Client: Which part of the target, shikimate dehydrogenase (NADP(+)) from Lachnospiraceae, does this 66-residue minibinder cover?
Target sequence: MKRKEKKVGPMSACSKENFWEIDGRTGLFGLLGSPVEHSLSPAMHNEAFRLLGINARYLAFDLQKEDLPGALPVFRKMKLQGCNLTMPLKEAVIPLCDSISKEARLAHSVNTLVFRENGEIEGHSTDGKGFFRGLEAKGLALKGKKLSLLGLGGAGKAILSYGIGTELSEIEVLVRDAGKGKYEDFVERCEKESGRKISLKSLERDLEEACGSSDILVNASSVGMKEDRSLVEDSRWLHKGLFVADCIYHPLETKLLQQAKEQGLSYMNGLPMLFYQGAESFRLWTGKDFPEGEVYALLESKVKEREG
Starting binder sequence: SEEAPKLILKIAEFFGQGKKVPLEKLAEAYKASNKIMKKFLESLLKQLFGMEEEDIQKVREAAAAS

Consultant: It covers a mostly greasy patch with charges at its edge. The target's L28, L59, F61, V74, F75 and M78 form the greasy part, while D67 and K77 offer charge and I22 and R57 lie at another side. The binder meets this surface mainly with helix 3, whose F40 sits among L28, F61, F75 and M78. Helix 1 adds contacts around K77 and M78. Everything here, structures and changes in binding alike, is a model's computation, not a laboratory observation.

Client: Trial 1 combines F40I and Q47L, both on helix 3. What happens to the starting template?

Consultant: Predicted binding is far weaker, so the template stays as it is. Binder F40 packs against target L28, F61, F75 and M78, and Q47 lies on L59 and A60 while its side chain hydrogen-bonds to the backbone of A60. With both mutations, the model no longer settles on a reliable placement for either residue. Losing an aromatic ring and a polar group together probably hurts, but the pair can't show which matters more.

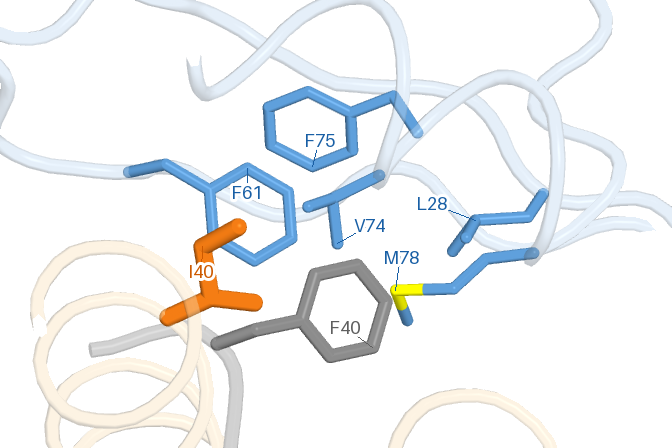
F40I in close-up, with the old side chain in gray, the new one in orange and target residues L28, F61, V74, F75 and M78 in blue. Each close-up shows one of several predicted models, with close polar atoms joined by dashes; the description keeps to bonds found in a majority of the models.

Client: Trial 2 moves to helix 1, with P5I and L9R together. Does the template change?

Consultant: Yes, there is a predicted gain, and both mutations are carried forward. P5 rests on target K77; I5 reaches both K77 and M78. L9 packs on M78, and R9 keeps that contact while its side chain adds a hydrogen bond to the backbone of K77. R9 also comes near K79, another positive charge, which is a likely cost. The extra contacts plausibly outweigh it, though the two mutations aren't separated.

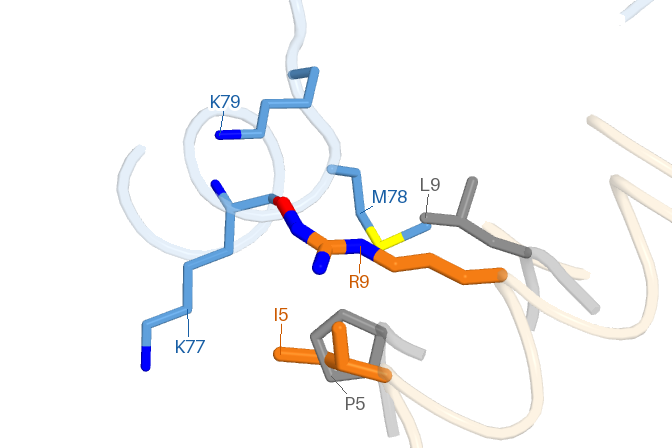
P5I and L9R beside target residues K77, M78 and K79.

Client: Trial 3 is K39W, on helix 3. How does a large aromatic fare there?

Consultant: It is expected to be a weaker binder, and K39 stays. The K39 side chain hydrogen-bonds to the backbone of target D62. W39 instead packs on F61, L63 and F75, and neighboring F40 picks up V74 and L80. Yet the binder shifts, and K35 loses its salt bridge with D67. The bulk of tryptophan may disturb its neighbors more than its new contacts repay.

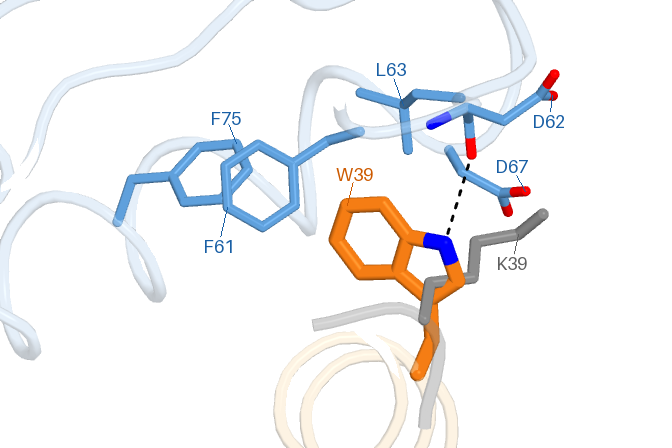
K39W near target residues F61, D62, L63, D67 and F75.

Client: And trial 4, L44R, also on helix 3?

Consultant: Computed binding goes down sharply, and the template keeps L44. That leucine packs on target L59, in the greasy part of the surface. With R44, the model finds no dependable position for the side chain. A long, charged group is probably a poor match for this nonpolar setting.

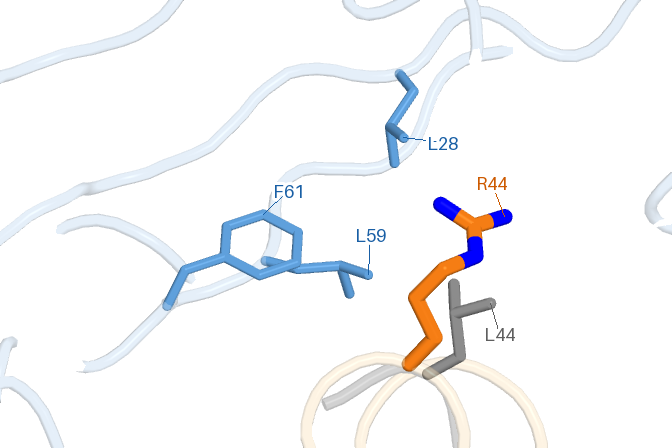
L44R, laid onto the earlier design's pose, with target residues L28, L59 and F61.

Client: Trial 5 makes a smaller change nearby, S43T. What does one extra methyl group do?

Consultant: Predicted binding is stronger, and T43 joins the template. S43 packs on target F61 and hydrogen-bonds through its side chain to the backbone of A60. T43 gives up that hydrogen bond but packs on both L59 and F61, with a shift in the binder's position. The added methyl probably suits these nonpolar neighbors.

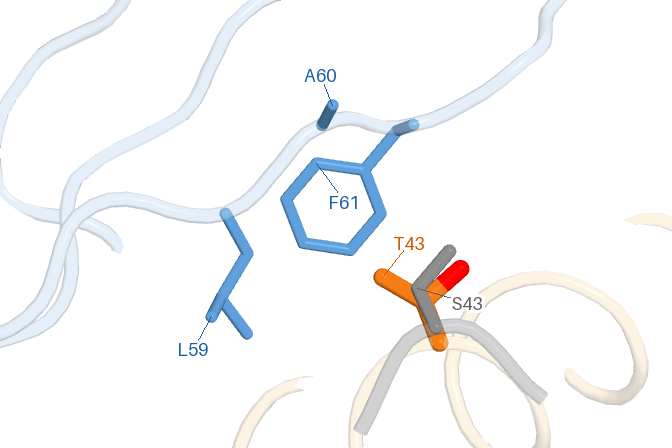
S43T beside target residues L59, A60 and F61.

Client: Trial 6 returns to position 44 with L44T. Is a small, uncharged side chain acceptable?

Consultant: There is essentially no predicted change, so L44 stays. In the current pose L44 makes only light contact with target L28 and L59, and T44 keeps just the one with L59. The binder shifts, and M37 loses its packing on V74. Threonine is less greasy than leucine but small and uncharged, which may be why it is tolerated where arginine is not.

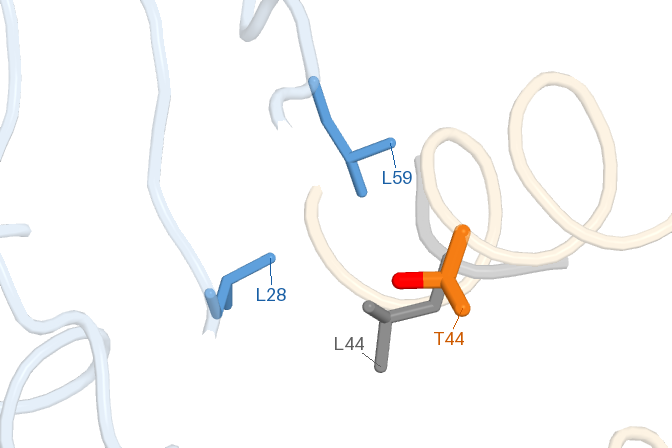
L44T with target residues L28 and L59.

Client: Trial 7 combines R9I and G16A on helix 1 with F49I on helix 3. Does the trio help?

Consultant: Computed binding holds level, and none of the three is kept. I9 retains the packing on target M78 but loses R9's hydrogen bond to the K77 backbone, along with the nearby like charge of K79. A16 packs on I22 and D23, which G16 only grazes. Position 49 makes slight contact with I22 either way. Small gains and losses may cancel, but the trial can't assign them.

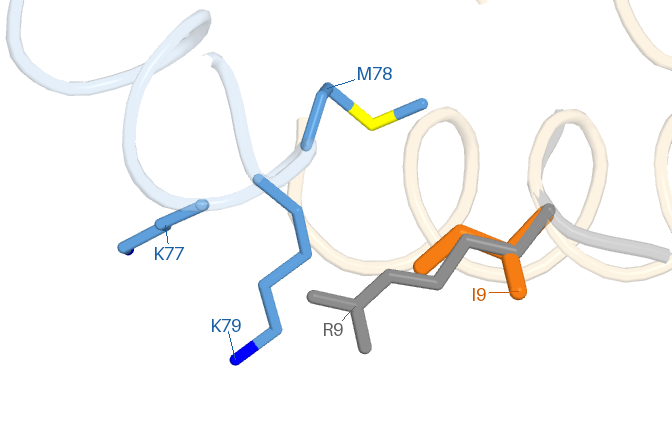
R9I near target residues K77, M78 and K79.

Client: In trial 8, F15L on helix 1, K20E in the following loop and K39L on helix 3 come together. What is the result?

Consultant: The trio brings a predicted gain, and all three mutations enter the template. F15 lightly meets target I22, whereas L15 lightly meets V8. Position 20 has no lasting contact before or after. L39 gives up K39's hydrogen bond to the D62 backbone for slight contact with D62 and L63. These contacts don't clearly explain the improvement, and no single mutation can claim it.

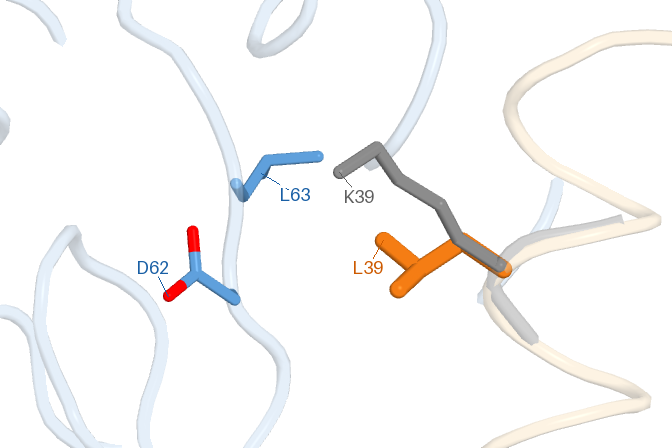
K39L, with the old binder laid onto the new pose, beside target residues D62 and L63.

Client: Trial 9 tests L15M on helix 1, L26N on helix 2 and M37F on helix 3. How do they do as a set?

Consultant: Predicted binding is much weaker, and the template is unchanged. M15 loses the light touch on target V8, and N26 loses leucine's packing on the same residue. F37 trades V74 for M78. Elsewhere, E2 loses its salt bridge with K77, I5 its packing on K77 and R9 its packing on M78. Replacing greasy L26 with polar asparagine is a plausible contributor, but the set doesn't isolate it.

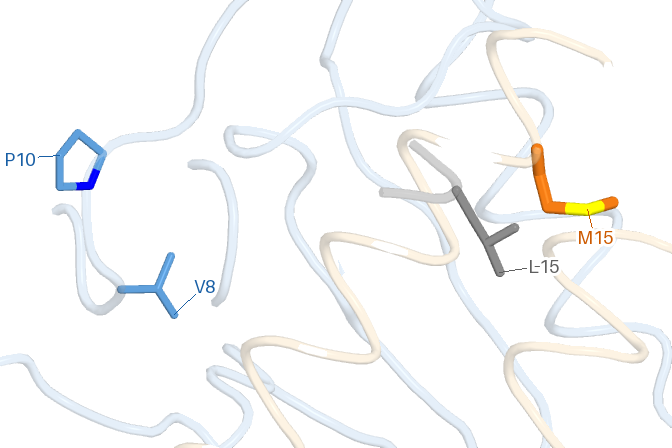
L15M near target residues V8 and P10.

Client: Trial 10 is E20I, in the loop after helix 1. Does swapping charge for grease matter?

Consultant: Hardly at all: the two designs are predicted to bind about equally well, and E20 remains. Neither side chain keeps a steady contact with the target in this comparison, although the binder's position shifts. A residue so loosely engaged would be expected to have little influence.

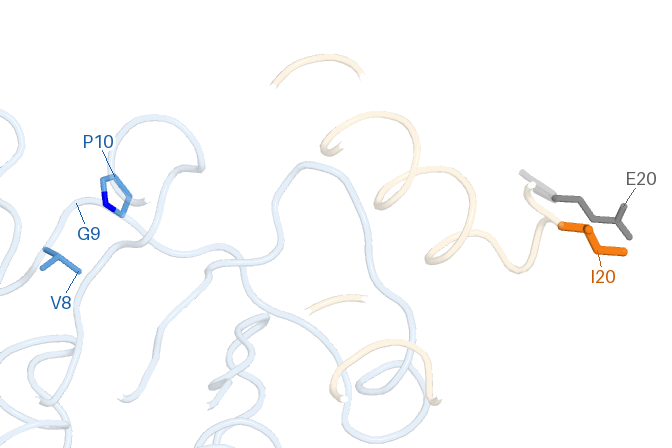
E20I with target residues V8, G9 and P10.

Client: Trial 11 puts two phenylalanines on helix 3, L39F and L44F. Do the rings find a place?

Consultant: The pair is expected to be a far weaker binder, so both leucines stay. F39 does gain contacts, packing on target F61, D62 and L63. F44 has the same slight contact with L59 as L44. But the binder shifts, losing the E2 salt bridge with K77 and T43's packing on L59. Added bulk may cost more in displaced neighbors than it gains locally, though the blame can't be divided between the two.

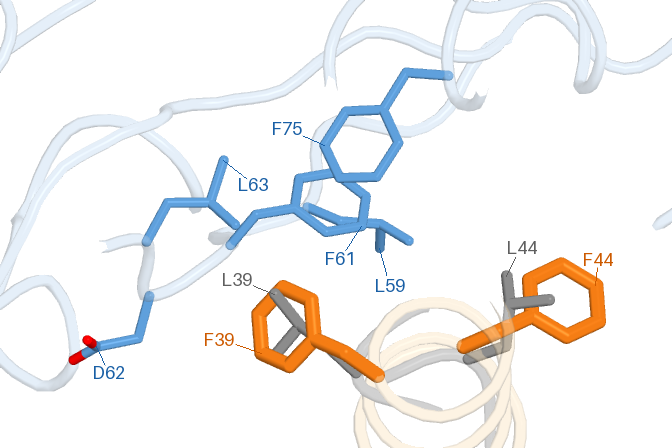
L39F and L44F beside target residues L59, F61, D62, L63 and F75.

Client: Trial 12 adds charge to helix 1 with A12K and F14D. Is that useful?

Consultant: Computed binding goes up, and both mutations are carried forward. A12 has no steady target contact, whereas K12 packs on target L28 and its side chain hydrogen-bonds to the backbone of T26. Position 14 has no steady contact before or after. Lysine's length and polar end offer a likely reason for the gain, but F14D came with it and can't be ruled out.

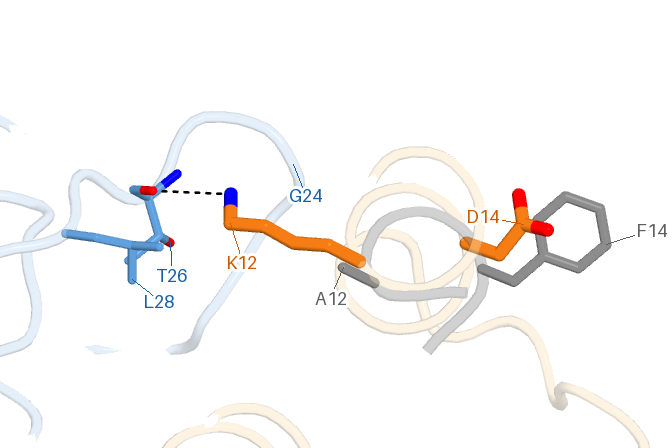
A12K and F14D with target residues G24, T26 and L28.

Client: Trial 13 combines L44F with L48K, both on helix 3. Can lysine work here too?

Consultant: Not in this pair: there is a large predicted loss, and the template stands. L48 packs on target I22 and R57. K48 keeps I22 and gains packing and a side-chain hydrogen bond to the backbone at T26, but loses R57, whose matching positive charge may repel it. F44 swaps L28 for slight contact with L59. R9 also loses M78, and K12 loses L28. The two mutations remain entangled.

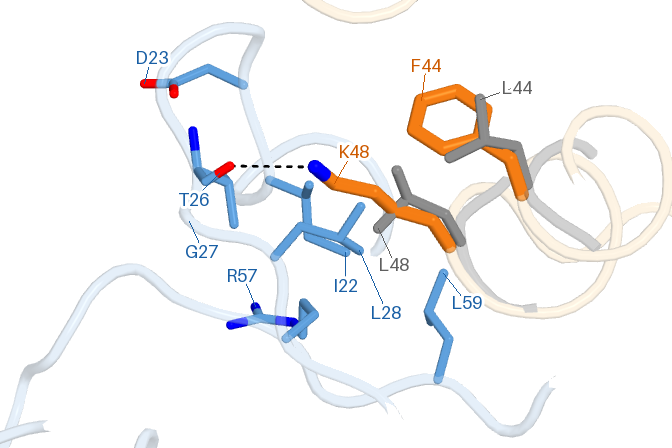
L44F and L48K near target residues I22, D23, T26, G27, L28, R57 and L59.

Client: Trial 14 goes back to position 40 with F40W. Is a larger ring an advantage?

Consultant: No real difference is predicted, and F40 is retained. F40 packs on target F61, F75 and M78; W40 keeps all three and adds L28 and L80. Meanwhile, R9 loses its packing on M78. Both side chains are aromatic and greasy, which may explain why the exchange is tolerated.

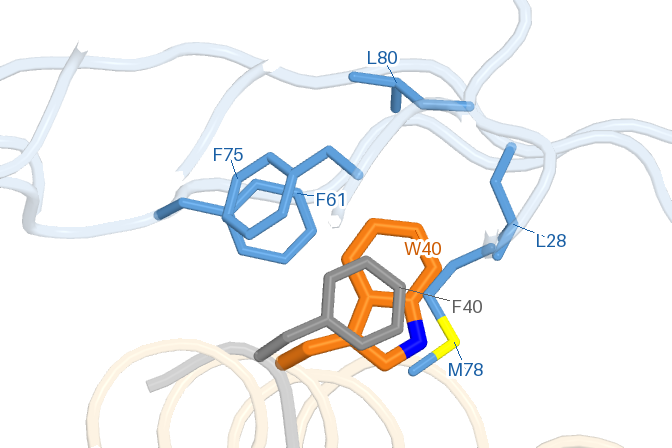
F40W among target residues L28, F61, F75, M78 and L80.

Client: Trial 15 is Q17D, near the end of helix 1. What does a negative charge do there?

Consultant: It yields stronger predicted binding, and D17 enters the template. Q17 has no steady target contact. The D17 side chain hydrogen-bonds to the backbone of target G24, although it also sits near D23, a like charge. The binder shifts and R9 gains packing on K79. The new hydrogen bond probably outweighs the repulsion.

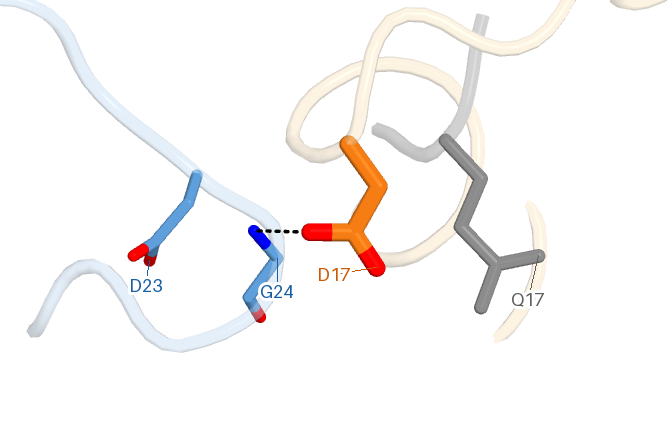
Q17D beside target residues D23 and G24.

Client: Which design is the overall best, and what does it carry?

Consultant: It is the template after Q17D, with a large predicted gain over the start. It carries P5I, L9R, A12K, F14D, F15L, Q17D, K20E, K39L and S43T.
Final binder sequence: SEEAIKLIRKIKEDLGDGKEVPLEKLAEAYKASNKIMKLFLETLLKQLFGMEEEDIQKVREAAAAS

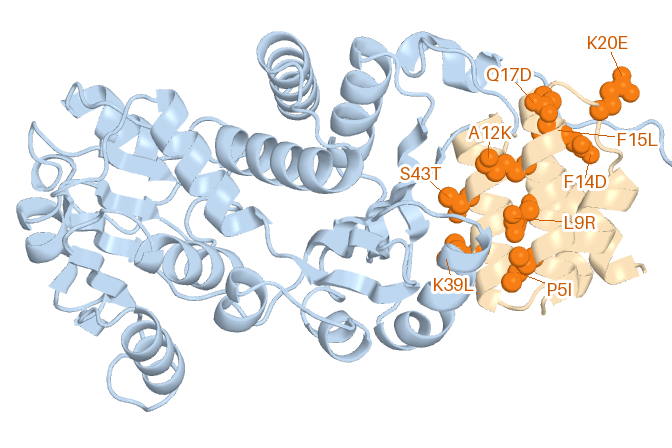
The whole final complex, with the target in pale blue, the binder in pale orange and side chains that differ from the start as orange spheres.

Client: What, then, does this target want from a binder?

Consultant: The predictions favor a greasy helix 3 facing the target's greasy patch. Position 40 calls for an aromatic ring: phenylalanine and tryptophan score alike, while isoleucine appears only in a failing pair. Position 43 favors threonine over serine. Position 44 accepts leucine or threonine but not arginine, and phenylalanine appears there only in losing pairs. L48, Q47 and M37 are best kept, though their replacements were never tested alone.

At position 39, leucine belongs to a favorable trio, tryptophan loses by itself, and phenylalanine loses in a pair. Large rings there look risky even when they add contacts. K35 is worth keeping for its modelled salt bridge with target D67.

Helix 1 suits polar side chains that reach the target's backbone. D17 has the clearest support, since it was tested alone; K12 and R9 fit the pattern but arrived with partners. I5 and I8 supply greasy contact with M78, and E2 pairs with K77. L26, on helix 2, packs on V8 and is prudent to keep greasy. In the final model E20 forms a salt bridge with K7, yet isoleucine did equally well in the earlier template, so that preference is weak.

What to avoid is charge within the greasy patch, bulk that shifts the helices, and judging a mutation by its new contacts alone.